Designing a nanobody against phasin

The target is phasin from Alphaproteobacteria: MATDKAPFEVPEQMRDFAEKSVDQARKAFDDFMSVTQKAISSAEESATAVQSGAADVQKKSLSFAEEHVDAAFKFAQSMVKAKDVEEMMRLQQDFLRGQMEALGEQARDLSDTAAKAAQEAGKAVKP

The starting nanobody, numbered sequentially along its chain: QVQLQESGGGLVQAGGSLRLSCAVSGSISPALRTDWYRQAPGKQRELVASLTNYGTTIYADSVKGRFTITRDNAKNTVYLQMNSLKPEDTAVYYCHAKYLSDDYVGSTVNYWGQGTQVTVSS

Here is the predicted structure of the unmutated complex.
């Protein structure tokens, strides 16, 4: 006669919210990747100074990717340990907010780095 | 709470060497990256060297080939070996570390040391 409460059952509204949040994070990451590729392309168009500038952009991009990988592993670990739906929702909101903030900062940094590289290439090319 | 303590600064003749240390306490997780910044009087703070958890290094052009960043995991300490020092290297050097937040998963937290003075005389 006793009905067990379902452990870790996720209500449909919660699942829909989680799916929407993942879609928003994917879109933000796609936008970041677009900015990153434009920054790399801009640095590469300045052929004479670009070798050093392109390497700087590439090293920064690698370091940022490493940060996202570590964040993704920490998020996955936290979700496995979540005790209830409220904690799962909070973790997802925090992760999305934090990753969007990081992507914004990283995009500005890469844009500044690419602009600096292009400016240096302009000096090196024109007598 | 993470705390960074720099040491190893001082006065040195041009052409000399110094080794800065940044001892990290209060963390059970590795930093995402640990950096050295410097700030000369009247100038903006600039990145000098960066070392990520995965071993990627980044150096400012002005110090490439002269400075080396390394980490000793057993001592939880990051070093900046500075060789062939020049008067223009005179600055306050700051240790900086970026960590994943324990409170807000997905976010990062930045910690700064108090700085150590490096003075290079001609």
């Amino acid at each position: 006669m006793a009905t067990d409460k379902a452990p870790f059952e996720v209500p449909e509204q919660m699942r829909d919210f989680a799916e929407k949040s993942v879609d928003q994070a994917r879109k933000a990451f796609d936008d970041f990747m677009s900015v990153t590729q434009k920054a790399i392309s801009s640095a590469e168009e300045s052929a004479t100074a670009v070798q050093s500038g392109a390497a700087d952009v590439q090293k920064k991009s690698l370091s940022f990717a490493e940060e996202h990988v570590d964040a993704a592993f920490k998020f996955a670990q936290s979700m496995v340990k979540a005790k209830d739906v409220e904690e799962m929702m909070r973790l997802q909101q925090d992760f999305l907010r934090g990753q969007m903030e990081a992507l914004g900062e990283q995009a500005r940094d890469l844009s500044d780095t690419a602009a600096k590289a292009a400016q240096e290439a302009g000096k090196a090319v024109k007598p | 709470q993470v705390q960074l303590q720099e040491s190893g600064g001082g006065l040195v003749q041009a052409g000399g060497s110094l080794r800065l240390s940044c001892a990290v306490s209060g963390s059970i997780s590795p930093a995402l990256r640990t950096d050295w910044y410097r700030q000369a009087p009247g100038k903006q703070r600039e990145l000098v060297a960066s070392l990520t958890n995965y071993g990627t290094t980044i150096y400012a052009d002005s110090v490439k080939g002269r400075f080396t960043i390394t980490r000793d995991n057993a001592k939880n300490t990051v070093y900046l070996q500075m060789n062939s020092l020049k008067p223009e290297d005179t600055a306050v050097y700051y240790c900086h570390a970026k960590y994943l937040s324990d409170d807000y998963v997905g976010s990062t937290v930045n910690y700064w040391g108090q700085g150590t003075q490096v003075t290079v005389s001609s």

All structures and binding changes here are computer predictions, not laboratory measurements.

Round 1. Q: What does the swap D102V in the binder's CDR3 loop do? A: The design ranks far worse than its parent, the starting nanobody, which is kept. The binder's Asp102 forms a salt bridge with the target's Lys74, whereas with valine the complex cannot be modelled with confidence. A likely reason is that valine's hydrocarbon side chain offers no polar partner for the lysine's charged tip.

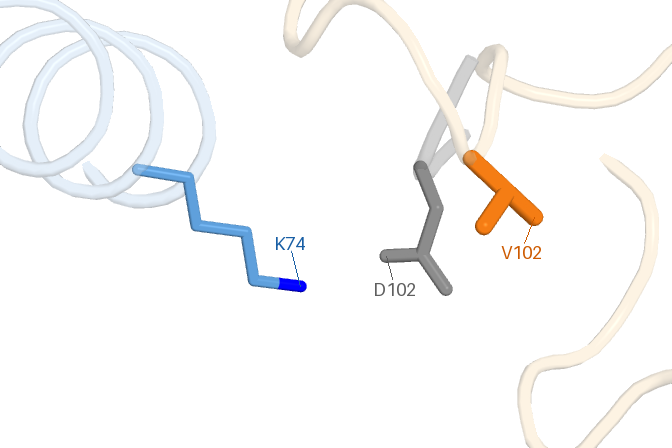
Close-up of D102V, with the old side chain in gray, the new one in orange and the target's Lys74 in blue. These views use one predicted model apiece and draw its polar contacts as dashes; a bond that most other predictions lack is treated as absent in the text.

Round 2. Q: How does N53R in CDR2 fare? A: It ranks better and becomes the parent. The binder's Asn53 only grazes the target's Asp70, while the longer, positive arginine lies against it and forms a salt bridge, which probably explains the gain. Elsewhere, the binder's Arg33 picks up a salt bridge to the target's Glu67, and framework Lys64 a hydrogen bond to the target's Ser52.

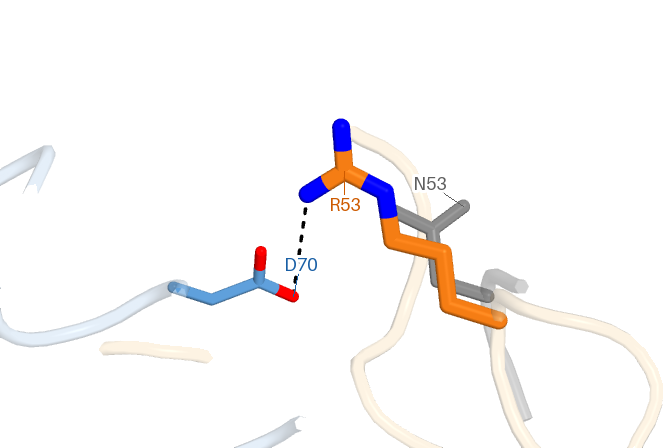
Close-up of N53R with the target's Asp70.

Round 3. Q: What comes of T56I, also in CDR2? A: This design ranks better, so the swap is carried forward. The binder's Thr56 rests against the target's Lys59 and hydrogen-bonds to Glu66. Isoleucine gives up that bond but packs against Lys59, Leu62 and Glu66, suggesting that a nonpolar group suits the leucine and the carbon stems of its charged neighbours. The binder's Tyr54 also gains contacts with the target's Phe29 and Asp30, though the binder's Arg53 now sits near another positive charge, the target's Arg26.

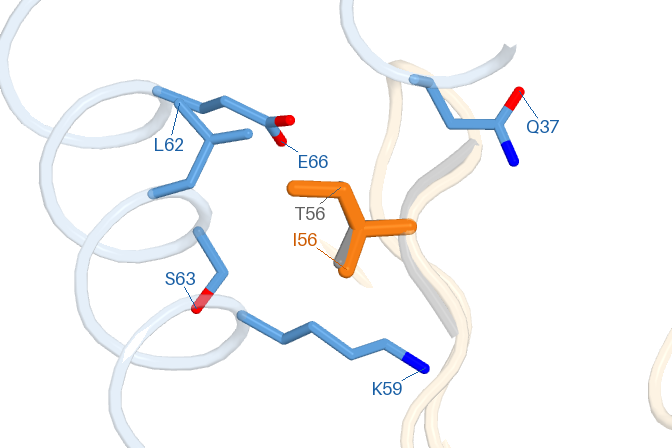
Close-up of T56I, with the old binder laid onto the new pose, near target residues including Lys59, Leu62 and Glu66.

Round 4. Q: Where does S107Y in CDR3 leave the design? A: It ranks about the same, and the parent stays. The binder's Ser107 just brushes the target's Gly98, whereas tyrosine spreads across Asp94, Arg97, Gly98 and Glu101. Meanwhile the binder's Val105 loses its contact with the target's Lys74. The changes may offset each other, or the added surface may simply be worth little.

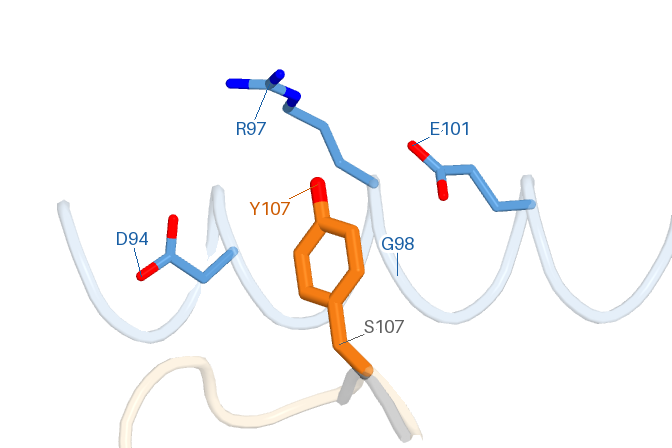
Close-up of S107Y with the target's Asp94, Arg97, Gly98 and Glu101.

Round 5. Q: What happens with L100E in CDR3? A: The result ranks far worse and is dropped. The binder's Leu100 nestles against the target's Asp70, Ala71 and Lys74, and the glutamate version has no reliable predicted pose. Although glutamate could in principle pair with Lys74, it probably spoils a close nonpolar fit and brings a negative charge up to Asp70.

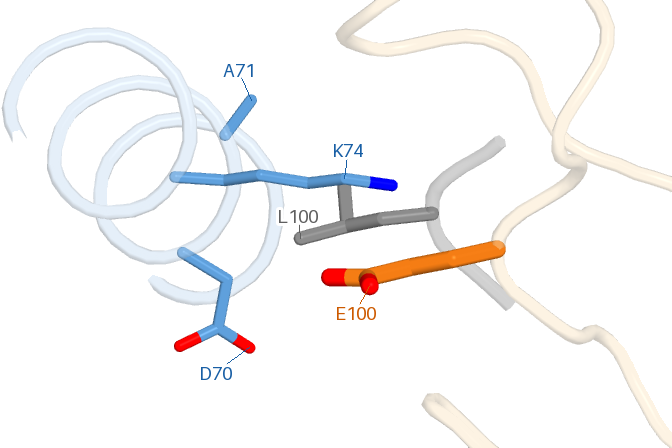
Close-up of L100E with the target's Asp70, Ala71 and Lys74.

Round 6. Q: How does V105Y in CDR3 compare with the parent? A: It ranks far worse, so valine stays. The binder's Val105 sits among the target's Lys74, Phe75, Leu91 and Phe95, and its backbone hydrogen-bonds to that of Phe95. Tyrosine keeps none of this and makes only glancing contact with the target's Asp94. Its ring seems too large for this mostly hydrophobic niche.

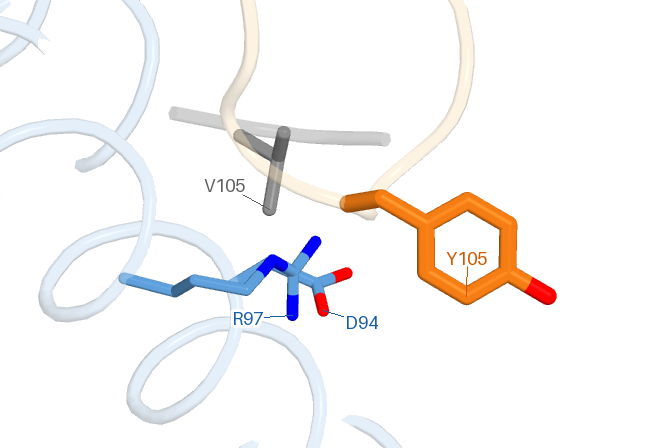
Close-up of V105Y, with the old binder laid onto the new pose, beside the target's Asp94 and Arg97.

Round 7. Q: What is the effect of R33I in CDR1? A: The design ranks worse and is set aside. The binder's Arg33 touches the target's Glu67 only lightly in this comparison, though it forms a salt bridge there in round 2. Isoleucine finds no lasting contact, and the binder's Tyr54 stops packing against the target's Asp70. Losing a positive charge beside this acidic patch is a plausible cause.

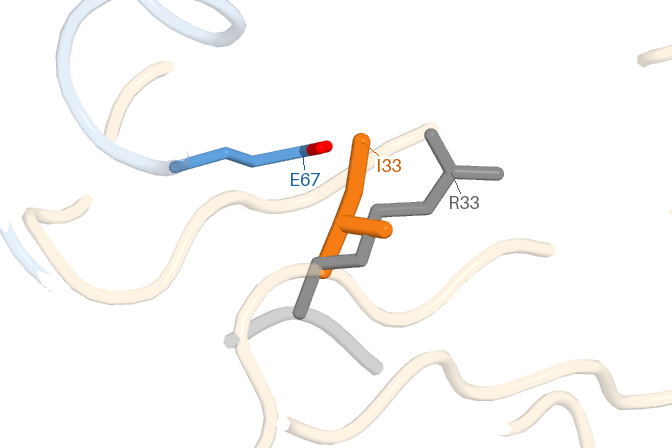
Close-up of R33I with the target's Glu67.

Round 8. Q: Back in CDR3, what does V105R do? A: It ranks far worse, leaving the parent in place. Valine's fit against the target's Lys74, Phe75, Leu91 and Phe95 gives way to a complex too uncertain to interpret. Arginine is long and charged, and taken with the tyrosine result, this suggests that the site needs a compact, nonpolar side chain.

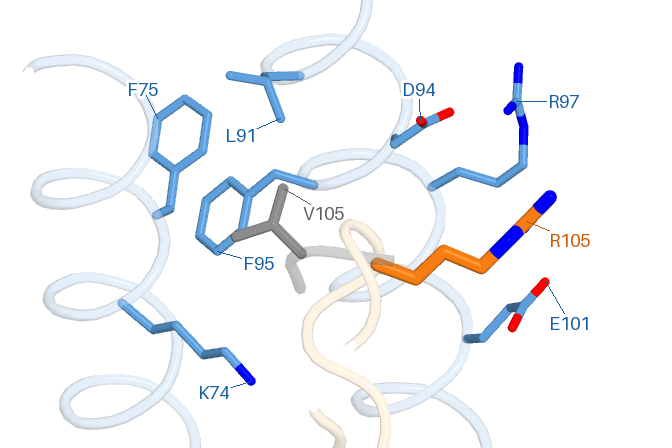
Close-up of V105R with target residues including Lys74, Phe75, Leu91 and Phe95.

Round 9. Q: How does the design respond to L100F in CDR3? A: It ranks far worse, and leucine is retained. Phenylalanine meets the same target residues, Asp70, Ala71 and Lys74, so its own contacts do not explain the drop. However, the binder's Leu32 loses its packing against the target's Glu67, and the binder's Asp102 loses its salt bridge to Lys74. The bulkier ring may be nudging the surrounding interface out of place.

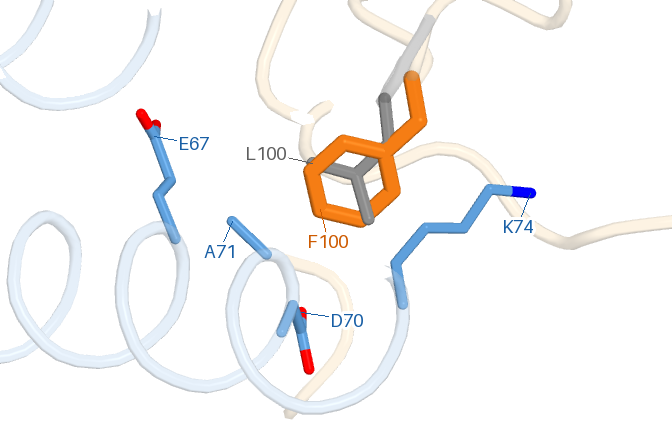
Close-up of L100F with the target's Glu67, Asp70, Ala71 and Lys74.

Round 10. Q: What about L100Y at the same position? A: This swap ranks far worse than the parent and is discarded. Where leucine lies against the target's Asp70, Ala71 and Lys74, tyrosine leaves the binder without a trustworthy placement. With an acid and both aromatic rings faring badly, the position appears to depend on leucine's size and shape as well as its nonpolar character.

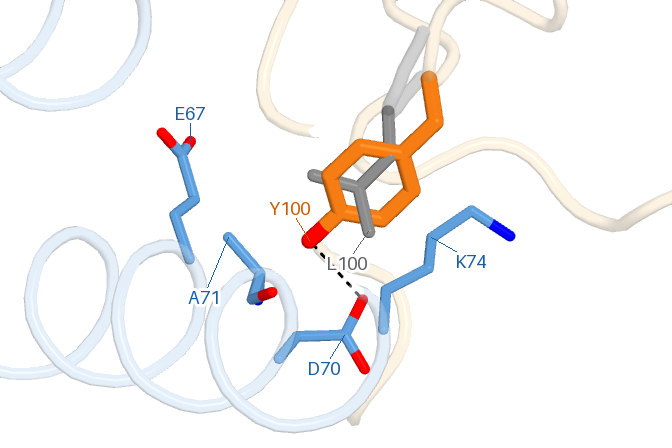
Close-up of L100Y with the target's Glu67, Asp70, Ala71 and Lys74.

Round 11. Q: What follows from D103R, a charge reversal in CDR3? A: The ranking is essentially unchanged, and the swap is not kept. The binder's Asp103 only skims the target's Arg90, and arginine has no consistent partner. A backbone hydrogen bond from the binder's Gly55 to the target's Gln37 disappears at no evident cost. Position 103 probably lies too far toward the rim for its charge to matter.

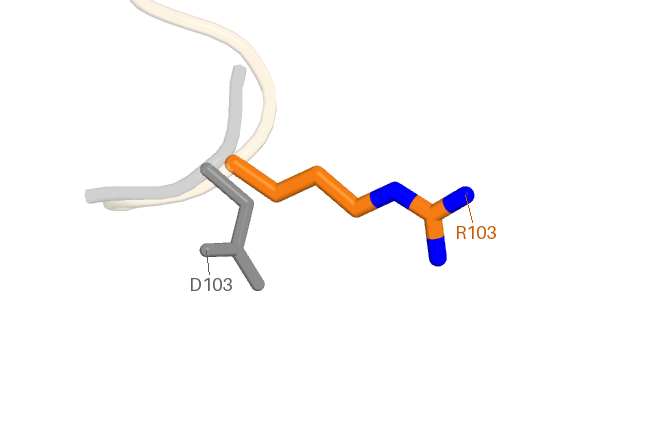
Close-up of D103R, with no target residue near enough to be drawn.

Round 12. Q: And what of D102N, next door in CDR3? A: It ranks level with the parent, which stays. The salt bridge to the target's Lys74 becomes a hydrogen bond, and the binder's Val105 no longer packs against that lysine. Set beside round 1, this suggests that position 102 needs a polar partner for Lys74, but not necessarily a full negative charge.

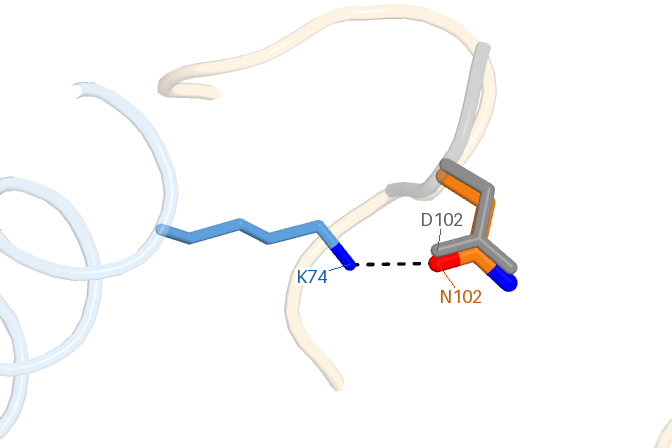
Close-up of D102N with the target's Lys74.

Round 13. Q: How does I58L in CDR2 turn out? A: There is no real change in rank, so isoleucine remains. Both side chains lean on the target's Lys59 and Lys60, and leucine also reaches its Asp56. These similarly sized nonpolar residues seem to cover the lysines' carbon stems about equally well.

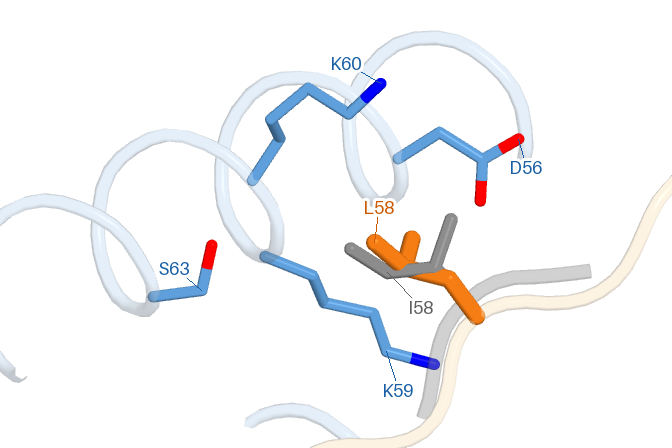
Close-up of I58L with the target's Asp56, Lys59, Lys60 and Ser63.

Round 14. Q: What happens with Y54R in CDR2? A: The design ranks better and takes over as the parent. The binder's Tyr54 contacts the target's Phe29, Asp30, Met33, Glu66 and Asp70, hydrogen-bonding to both aspartates. Arginine covers less ground but forms salt bridges with Glu66 and Asp70, and also packs against Glu66 and makes a backbone hydrogen bond to it. Charge pairing probably outweighs the lost ring contacts. It may also help that the binder's Arg53 is no longer near the target's Arg26, although the binder's Gly55 loses its backbone bond to the target's Gln37.

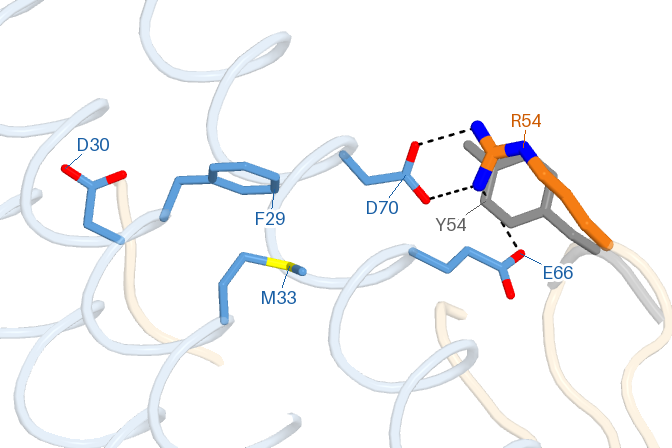
Close-up of Y54R with the target's Phe29, Asp30, Met33, Glu66 and Asp70.

Round 15. Q: What does T52S in CDR2 change? A: The two designs rank about alike, and the parent is kept. Serine preserves threonine's hydrogen bond to the target's Glu66 but, lacking the methyl group, loses the packing against its Ser63. The shared hydroxyl may be the more useful part of this side chain.

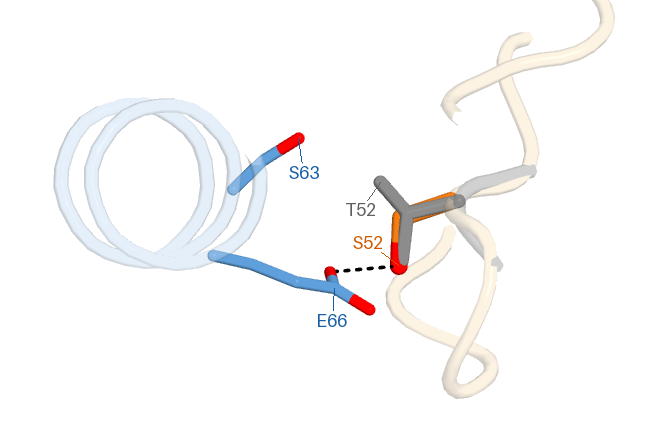
Close-up of T52S, with the old binder laid onto the new pose, beside the target's Ser63 and Glu66.

Round 16. Q: How does I28S in CDR1 fare? A: It ranks much the same and is not carried forward. Neither isoleucine nor serine holds a contact with the target, which probably explains the tolerance. The binder's Arg54 gains packing against the target's Phe29 and Met33 and a salt bridge with its Asp30, but these bring no clear predicted benefit.

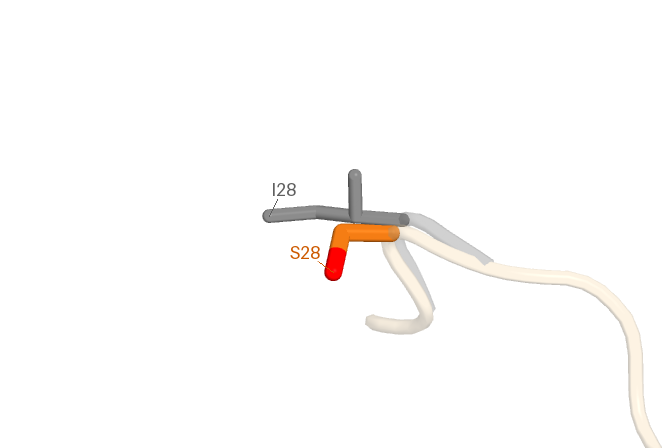
Close-up of I28S, with the old binder laid onto the new pose and no target residue near enough to be drawn.

Round 17. Q: What comes of L32Y in CDR1? A: It ranks worse, so the parent stands. Tyrosine keeps leucine's packing against the target's Glu67 and Asp70 and adds a hydrogen bond to Asp70. Yet the binder's Arg33 loses its salt bridge to Glu67, and the binder's Thr52 and the backbone bond at Arg54 both let go of the target's Glu66. The larger ring seems to gain its own bond at its neighbours' expense.

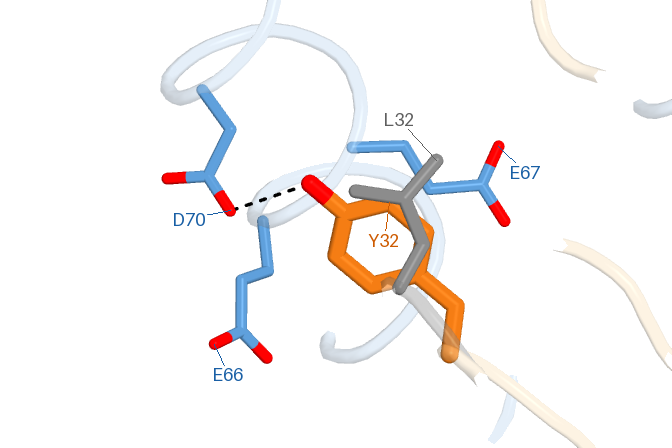
Close-up of L32Y with the target's Glu66, Glu67 and Asp70.

Round 18. Q: Where does R53K in CDR2 leave the design? A: The ranking holds about steady, and arginine stays. Lysine makes the same salt bridge to the target's Asp70. Together with round 2, this suggests that what counts is a positive charge on a side chain long enough to reach the aspartate.

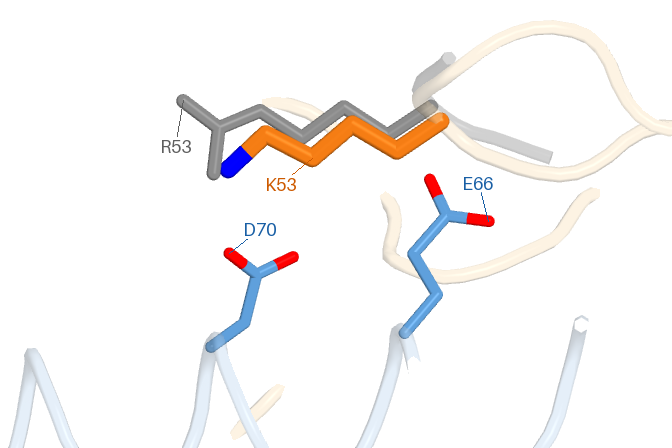
Close-up of R53K with the target's Glu66 and Asp70.

The best design overall is the one from round 14, which carries N53R/Y54R/T56I. It ranks far better than the starting nanobody, and its interface is predicted with confidence.

Its sequence is: QVQLQESGGGLVQAGGSLRLSCAVSGSISPALRTDWYRQAPGKQRELVASLTRRGITIYADSVKGRFTITRDNAKNTVYLQMNSLKPEDTAVYYCHAKYLSDDYVGSTVNYWGQGTQVTVSS

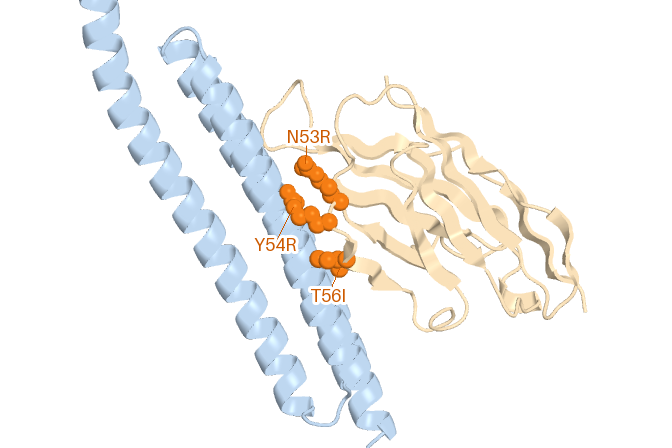
The whole final complex, with the target in pale blue, the binder in pale orange and the side chains of N53R/Y54R/T56I as orange spheres.

What does this phasin want from a binder? The predictions favor positive charge facing the acidic helical patch formed by the target's Glu66, Glu67 and Asp70. The binder's Arg33, Arg53, Arg54 and Lys98 supply it, with lysine serving about as well at 53, while threonine or serine at 52 adds a hydrogen bond. Along the target's Lys59, Lys60 and Leu62, they favor nonpolar side chains: isoleucine at binder position 56, and isoleucine or leucine at 58.

In CDR3, predicted binding appears to rest on a close fit. The favored arrangement keeps the binder's Leu100 against the target's Asp70, Ala71 and Lys74, the binder's Val105 beside the target's Phe75, Leu91 and Phe95, and aspartate or asparagine at binder position 102 as a partner for Lys74.

The swaps tried at binder positions 28, 103 and 107 make little difference, even where they add contacts. The predictions argue against aromatic rings at 32, 100 and 105, glutamate at 100, arginine at 105, and nonpolar replacements for the binder's Arg33 and Asp102.